Biochemist: This site on a bacterial antibiotic biosynthesis monooxygenase mixes greasy methionines and prolines with charged side chains that prefer water. How does a nanobody cover such a surface?

The target is: MYAMTGKLYAKPGKRDQFIQVLLQAAEMVSELPECHMYLVTKDISNEDTISVIEIWDTKEAHDASLKIDEIREIIRGAMPLMGDPPKSVEMEVIGGYGLNL

The starting nanobody is: EVQLVESGGGLVQPGGSLRLSCAASGRIDDLGVMGWFRQAPGQEREFVALIDVETGITDYSDSAKGRFTISRDNAKNTVYLQMNSLKPEDTGVYFCAAFSLLRYGKTYWGQGTQVTVSS

In silico complex, binder last:
């Protein structure tokens, strides 16, 4: 399984609006059977930082989701809310607890 | 891989103008944006302007609004920052950046071009 984490940086005062855009994208992604986890989180220590945690069957399934027009239009709405450019880490799931796989 | 090369920096007097260029060697994957960030000595890098390379929709920091214009030339794979009415507080290194709104992938940064606004 493919996992990734993304750090997203909002403009000052814009984090809650940015999160609403990401939650709309998460709702669209929830209809995809290849997605097993899509979490939107607030950074406790930095009021402008959001972390997203994703688990997918494959990297190819994740990449294919980014071509869905509705997802693209929702995420395009995030551009005016961004501060610094995002950062990410891609990972392979080895095992653990919390998924029924 | 995307490589970014900035040019057009220099020394100008307050009230002057500069035009920065950023030439890209490739295209950003889906929902790519390009733009400009700046860093003054002893300060964190700050957002200046972004452009969606597909739609041309722009966004500006409060300090840039009304004075700076970001534009693109897709045939040349280049973005520009026209800076008018420059102030001493605009002094810093201006970095071009390219990244995807959807992919939390790699952000590509140029090496920077120096802008100095001084009497």
């Amino acid at each position: 399984m493919y996992a990734m984490t993304g750090k997203l940086y909002a403009k000052p005062g814009k984090r809650d609006q940015f999160i609403q855009v990401l939650l709309q994208a998460a709702e669209m992604v929830s209809e995809l059977p290849e997605c097993h986890m899509y979490l939107v989180t607030k950074d406790i220590s930095n009021e402008d930082t959001i972390s997203v945690i994703e688990i997918w069957d494959t990297k190819e399934a994740h990449d294919a989701s980014l071509k869905i027009d509705e997802i693209r239009e929702i995420i395009r709405g995030a551009m005016p809310l961004m501060g610094d450019p995002p950062k990410s880490v891609e990972m392979e799931v080895i095992g653990g607890y919390g998924l029924n796989l | 891989e995307v490589q970014l090369v900035e040019s057009g920096g220099g020394l100008v007097q307050p009230g002057g103008s500069l035009r920065l260029s950023c030439a890209a060697s490739g295209r950003i994957d889906d929902l790519g944006v390009m733009g400009w960030f700046r860093q003054a000595p002893g300060q964190e890098r700050e957002f200046v302007a972004l452009i969606d390379v597909e739609t041309g929709i722009t966004d500006y920091s409060d300090s840039a609004k009304g004075r700076f214009t970001i534009s693109r030339d897709n045939a040349k794979n280049t973005v520009y920052l026209q800076m008018n009415s420059l102030k001493p507080e605009d002094t810093g290194v201006y970095f071009c950046a390219a990244f995807s709104l959807l992919r939390y992938g790699k952000t590509y940064w140029g090496q920077g071009t120096q802008v100095t606004v001084s009497s």

Structural biologist: We can compare each candidate with the parent sequence, the best design up to that point. All structures and outcomes here come from calculation, not experiment. Numbering runs sequentially along each chain, without an antibody scheme.

Biochemist: What happens on mutating the binder's aspartate 52 to tyrosine and threonine 58 to tyrosine?

Structural biologist: The candidate is a far poorer predicted binder. In CDR2, Asp52 forms a salt bridge with target Arg76, while Thr58 grazes target Met79. Lost charge or added bulk could be responsible, but the model cannot place this candidate reliably.

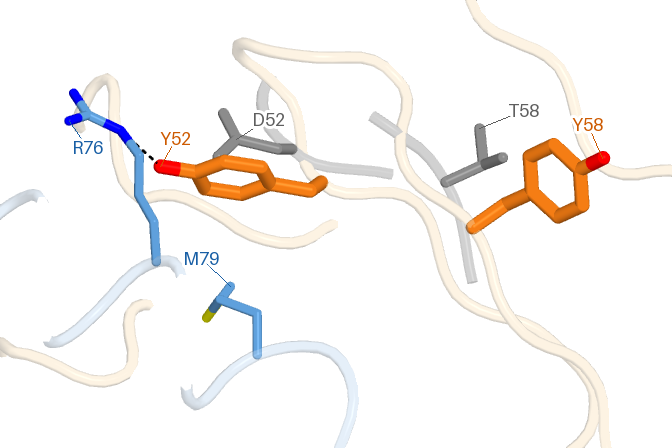
Aspartate 52 to tyrosine and threonine 58 to tyrosine, with old side chains gray, new ones orange, and target Arg76 and Met79 blue. The close-ups each come from a single predicted structure, whose polar contacts are dashed; the discussion ignores those that don't recur across predictions.

Biochemist: And glutamate 54 to glutamine?

Structural biologist: It scores about level with the parent sequence, which stays. Glu54 in CDR2 pairs with target Arg72 and Arg76, whereas neutral glutamine only brushes them. These salt bridges apparently add little net benefit.

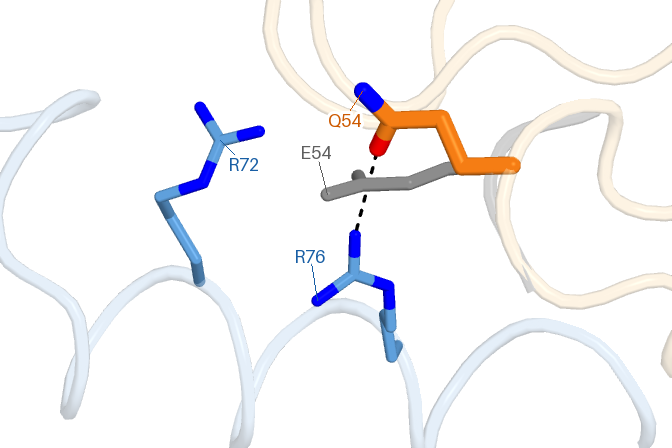
Glutamate 54 to glutamine, beside target Arg72 and Arg76.

Biochemist: What about aspartate 59 to isoleucine, leucine 101 to alanine and leucine 102 to glutamine?

Structural biologist: That comes out far behind in the prediction, with no dependable pose. Asp59 normally pairs with target Lys11, and the CDR3 leucines cover a patch including target Ile75, Met79 and Met82. Charge and hydrophobic surface disappear together, so their effects cannot be separated.

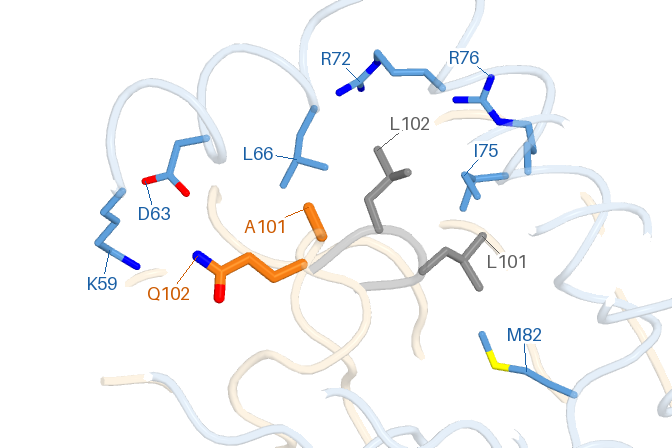
Leucine 102 to glutamine and leucine 101 to alanine, overlaid on the parent pose near target Leu66, Ile75 and Met82.

Biochemist: Suppose we change only leucine 101 to isoleucine?

Structural biologist: Predicted binding is essentially unchanged, and leucine stays. Isoleucine keeps target Met79 and Met82 and adds Ile75, while binder Leu102 loses target Leu66, perhaps an even trade.

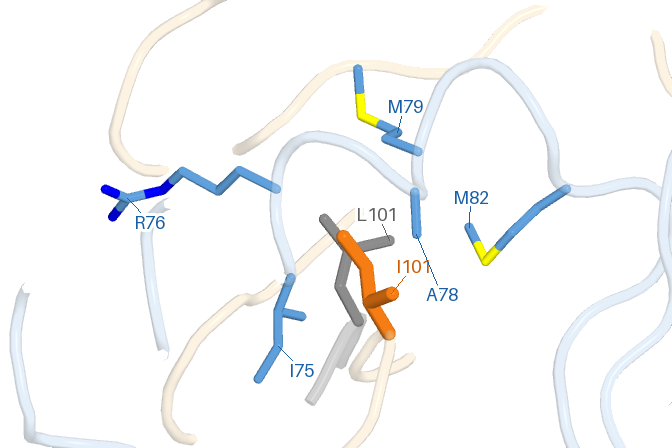
Leucine 101 to isoleucine, near target Ile75, Met79 and Met82.

Biochemist: How about glutamate 54 to aspartate, aspartate 59 to methionine and leucine 102 to valine?

Structural biologist: This candidate scores below the parent sequence. The shorter Asp54 loses the target arginines, Met59 lies against target Met79 and Pro80 without the Lys11 salt bridge, and Val102 no longer reaches target Arg72. Any of these could contribute.

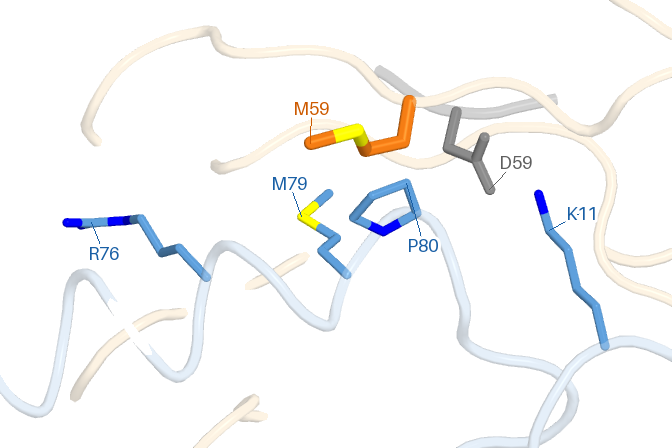
Aspartate 59 to methionine, near target Lys11, Met79 and Pro80.

Biochemist: And glycine 32 to asparagine with leucine 101 to methionine?

Structural biologist: The pair comes out ahead in the prediction and becomes the parent sequence. Met101 keeps target Met79 and Met82 and adds Ala78, while Asn32 in CDR1 just brushes target Arg76. Binder Gly105 gains a backbone hydrogen bond to target Ser88, although binder Asp30 loses its salt bridge to target Arg72. Flexible methionine may fit the patch better, but neither mutation is tested alone.

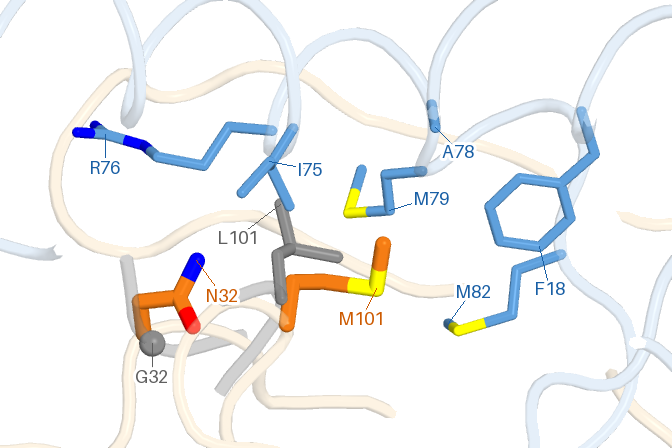
Leucine 101 to methionine and glycine 32 to asparagine, near target Arg76, Ala78, Met79 and Met82.

Biochemist: What does aspartate 30 to glycine do?

Structural biologist: It makes a poorer predicted binder. Neither residue at this CDR1 position touches the target steadily, so direct contacts do not explain it. Farther away, binder Tyr104 loses packing against target Pro86 and Ser88.

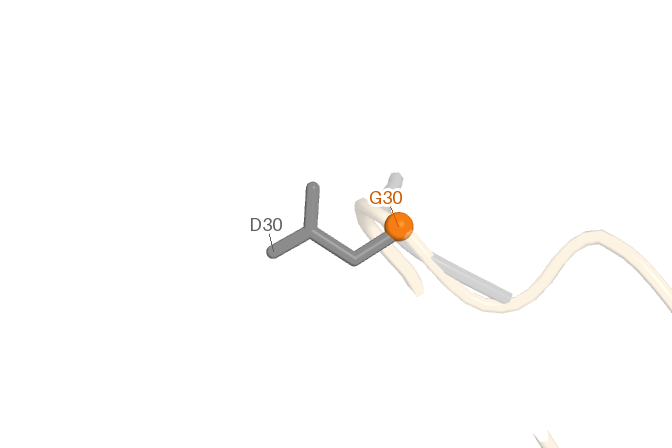
Aspartate 30 to glycine, with no target residue close enough to draw.

Biochemist: What about glutamate 54 to aspartate with leucine 102 to tryptophan?

Structural biologist: That is less likely to bind, by the model. Trp102 retains target Arg72, Ile75 and Arg76 and adds Leu66, but binder Asp54 forfeits the salt bridges and binder Gly105 its hydrogen bond. The large ring might disturb the loop, though the cause is not isolated.

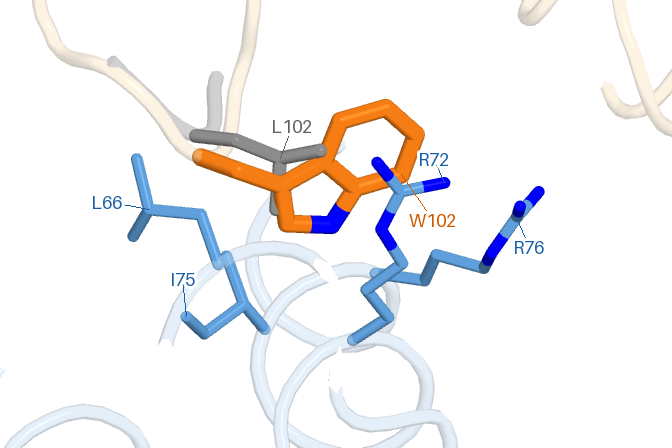
Leucine 102 to tryptophan, beside target Leu66, Arg72, Ile75 and Arg76.

Biochemist: And leucine 102 to phenylalanine?

Structural biologist: This scores above the parent sequence and replaces it. Like leucine, Phe102 meets target Arg72, Ile75 and Arg76, and binder Met101 now reaches that Ile75 and Arg76 too. A flat aromatic ring plausibly suits both the isoleucine and the arginines' planar charged groups.

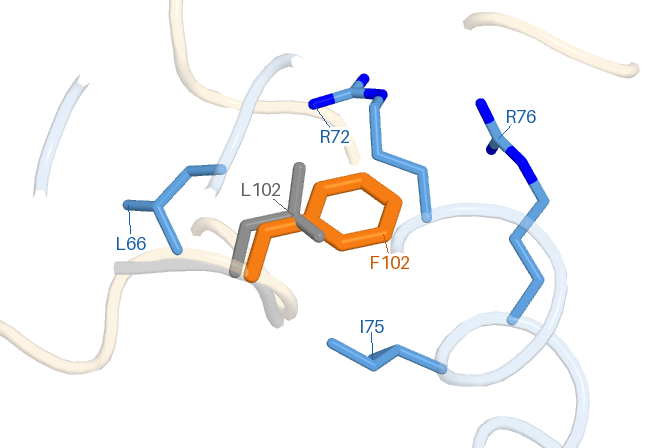
Leucine 102 to phenylalanine, beside target Arg72, Ile75 and Arg76.

Biochemist: How do methionine 101 to valine and threonine 107 to methionine fare?

Structural biologist: They score far below the parent sequence, and no trustworthy pose emerges. Met101 spans target Ile75, Arg76, Met79 and Met82, while Thr107 rests on target Pro85. Valine may be too short, or the new methionine too bulky.

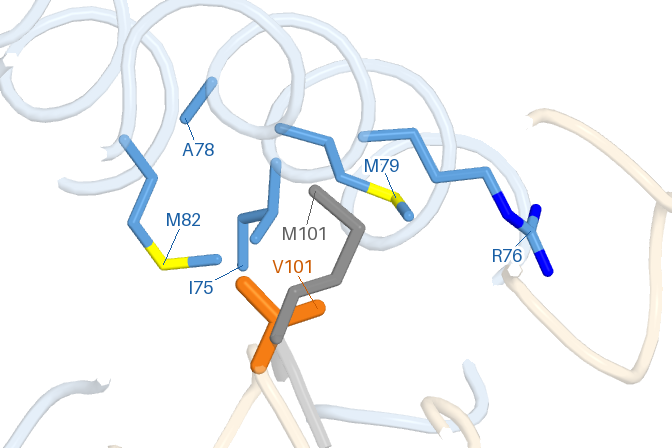
Methionine 101 to valine, near target Ile75, Arg76, Met79 and Met82.

Biochemist: What of threonine 55 to isoleucine with tyrosine 104 to arginine?

Structural biologist: The candidate falls behind in the prediction. Binder position 55 touches target Arg76 either way. Tyr104 lies against target Leu8 and Pro86, but arginine leaves them to pair with target Asp63, close to the like-charged Lys67. That salt bridge may not repay the lost packing.

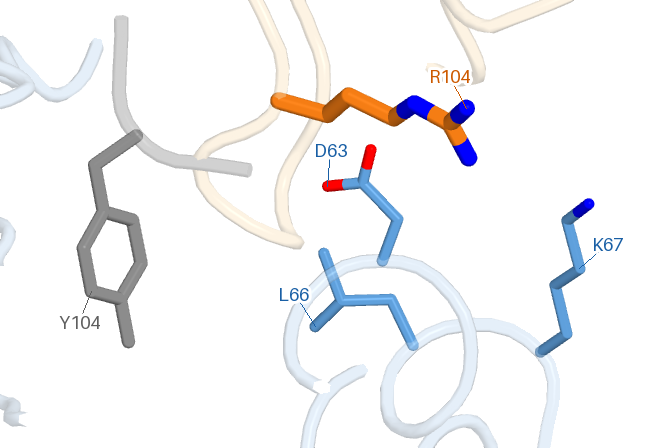
Tyrosine 104 to arginine, with the old binder overlaid on the new pose near target Asp63, Leu66 and Lys67.

Biochemist: And phenylalanine 102 to alanine with tyrosine 104 to leucine?

Structural biologist: It is a much poorer predicted binder. Ala102 keeps only target Arg72, Leu104 settles toward target Met4, Gly6 and Val52, and binder Arg103 loses its salt bridge to target Asp63. Removing the phenyl ring may let CDR3 slip.

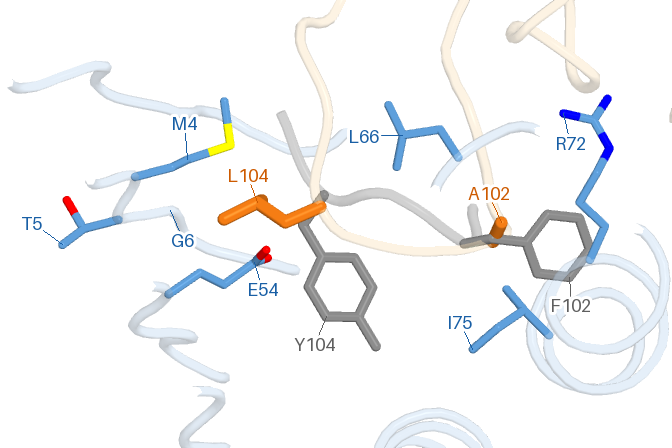
Tyrosine 104 to leucine and phenylalanine 102 to alanine, with the old binder overlaid on the new pose near target Met4, Gly6, Arg72 and Ile75.

Biochemist: What about aspartate 30 to glycine, valine 33 to leucine and tyrosine 104 to leucine?

Structural biologist: Together they give a better predicted binder, the new parent sequence. Leu33 in CDR1 reaches target Met79 and Met82, where valine has no steady contact. Leu104 preserves tyrosine's packing on target Leu8 and Pro86 and its backbone hydrogen bond to Ser88, while Gly30 stays out of contact. Leu33 is a plausible but unproven source of the gain, and both other mutations also occur in losing candidates, so context seems to matter.

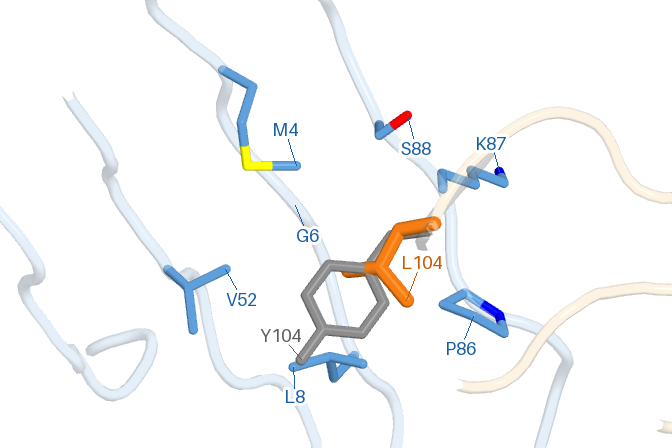
Tyrosine 104 to leucine, near target Leu8, Pro86 and Ser88.

Biochemist: Suppose we change leucine 50 to aspartate and phenylalanine 99 to leucine?

Structural biologist: Binding becomes far less likely, by the model, and the pose is uncertain. Leu50 normally touches target Met79, and Phe99 covers target Met82, Pro85 and Pro86. Burying a carboxylate or shrinking that cover could each be costly.

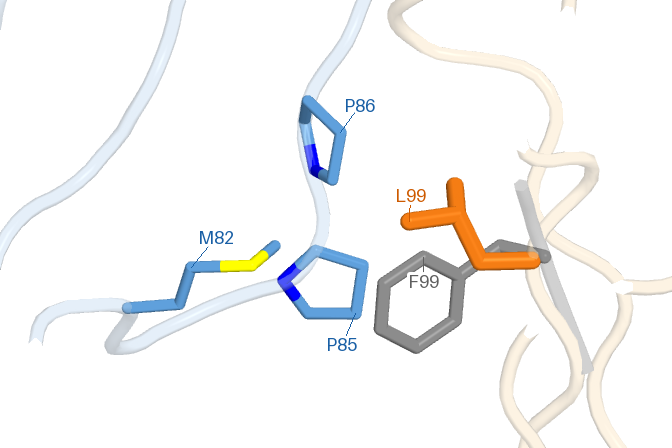
Phenylalanine 99 to leucine, overlaid on the parent pose near target Met82, Pro85 and Pro86.

Biochemist: And methionine 101 to arginine?

Structural biologist: That lands far behind in the prediction. Arginine keeps target Ile75 but loses Met79 and Met82, its charge sits near target Arg76, and the pose shifts. This single mutation suggests that the patch favors a nonpolar partner.

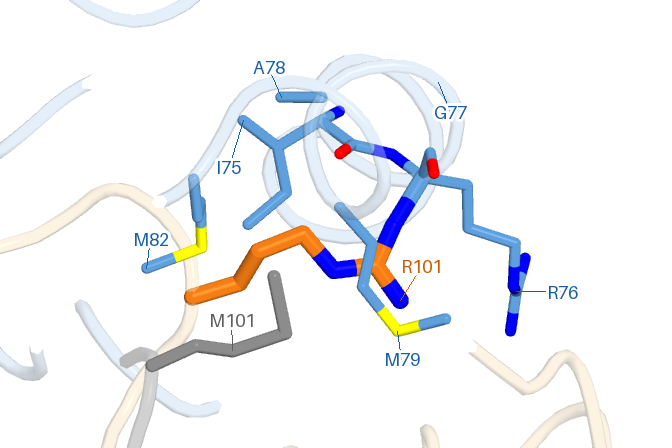
Methionine 101 to arginine, near target Ile75, Arg76, Met79 and Met82.

Biochemist: How about aspartate 52 to leucine with arginine 103 to threonine?

Structural biologist: The candidate scores far below the parent sequence. Leu52 still touches target Met79 but cannot pair with Arg76, and Thr103 gives up salt bridges to target Asp63 and Glu90. The binder shifts, suggesting that these charge pairs help to position it.

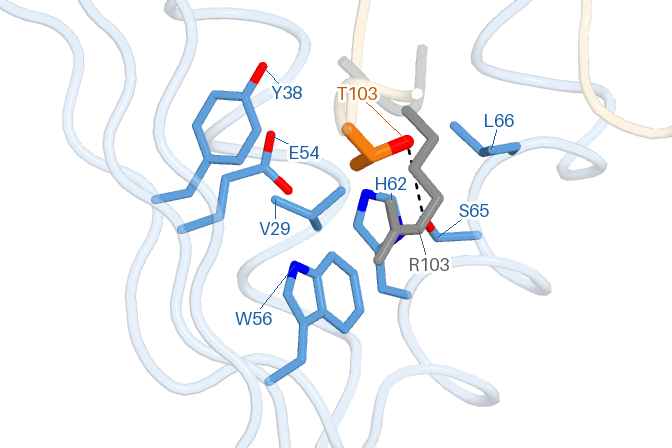
Arginine 103 to threonine, with the old binder overlaid on the new pose near the target's Glu54, His62 and Leu66.

Biochemist: What follows from aspartate 59 to lysine and glycine 105 to glutamate?

Structural biologist: A far poorer predicted binder, which the model cannot seat with confidence. Lys59 would face target Lys11 with repulsion in place of a salt bridge. Glu105 might crowd the spot where glycine's backbone bonds to target Ser88.

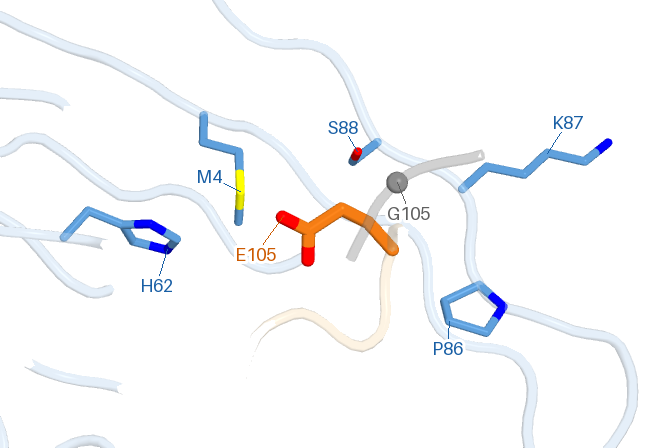
Glycine 105 to glutamate, near target Pro86, Lys87 and Ser88.

Biochemist: And methionine 101 to isoleucine with arginine 103 to proline?

Structural biologist: This comes out behind in the prediction. In a shifted pose, Ile101 leaves the target methionines for Leu8, Phe18 and Pro86, and Pro103 touches target Trp56, Ser65 and Leu66 without arginine's salt bridges. Since isoleucine is tolerated at 101 in the starting sequence, proline is the likelier culprit, though that is an inference.

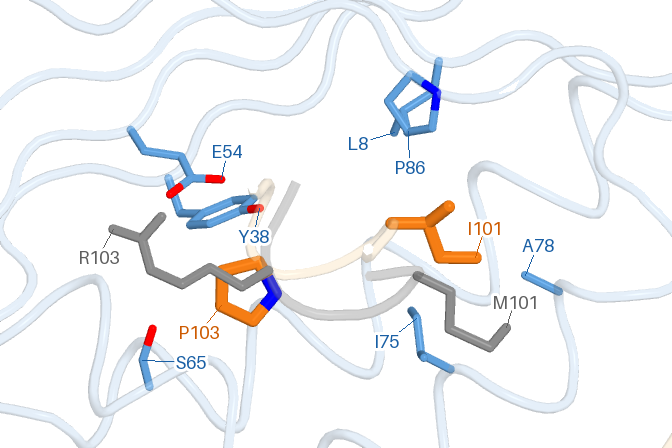
Arginine 103 to proline and methionine 101 to isoleucine, with the old binder overlaid on the new pose near target Leu8, Ser65, Ile75 and Pro86.

Biochemist: What about phenylalanine 99 to glycine with leucine 104 to serine?

Structural biologist: It is much less likely to bind, by the model, and has no reliable pose. Phe99 and Leu104 together cover target Leu8, Met82, Pro85 and Pro86, which glycine and a small polar serine presumably cannot do.

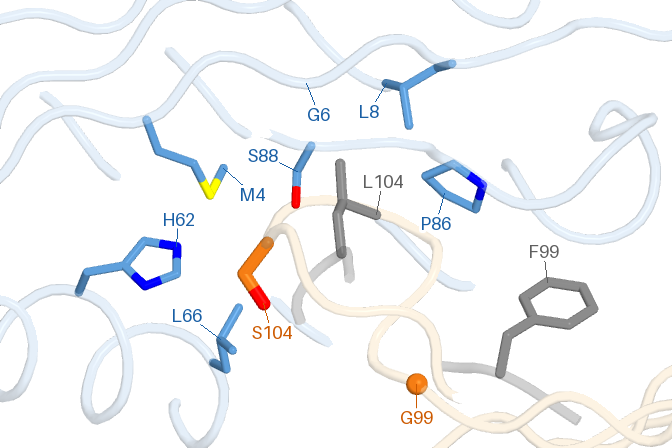
Leucine 104 to serine and phenylalanine 99 to glycine, near target Leu8, Pro86 and Ser88.

Biochemist: Which design is best overall?

Structural biologist: The one carrying Gly30, Asn32, Leu33, Met101, Phe102 and Leu104. It is a far better predicted binder than the start, with a confidently modelled interface.

Its sequence is: EVQLVESGGGLVQPGGSLRLSCAASGRIDGLNLMGWFRQAPGQEREFVALIDVETGITDYSDSAKGRFTISRDNAKNTVYLQMNSLKPEDTGVYFCAAFSMFRLGKTYWGQGTQVTVSS

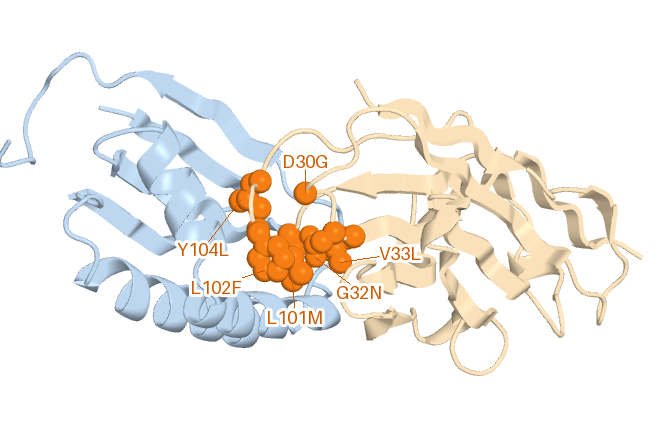
The final complex, with the target pale blue, the binder pale orange and side chains that differ from the start as orange spheres.

Biochemist: So what does this target want from a binder?

Structural biologist: The predictions favor a hydrophobic center, supplied mostly by CDR3. Binder Met101 and Leu33 cover target Met79 and Met82, supported by binder Leu50, and aromatic Phe102 lies against target Arg72, Ile75 and Arg76. Binder Phe99 and framework Phe37 and Trp109 gather around target Pro85, while binder Leu104 meets target Leu8 and Pro86. The binder's backbone at 104 and 105 hydrogen-bonds to target Ser88.

Around that center they favor complementary charges: binder Asp52 for target Arg76, binder Asp59 for target Lys11, and binder Arg103 for target Asp63 and Glu90. The charge on binder Glu54 looks more dispensable.

The clearest thing they disfavor is arginine at binder position 101. They also argue against small or polar replacements at 99, 102 and 104, acids at 50 or 105, and removing the charges at 52, 59 or 103, although those warnings rest on combined mutations.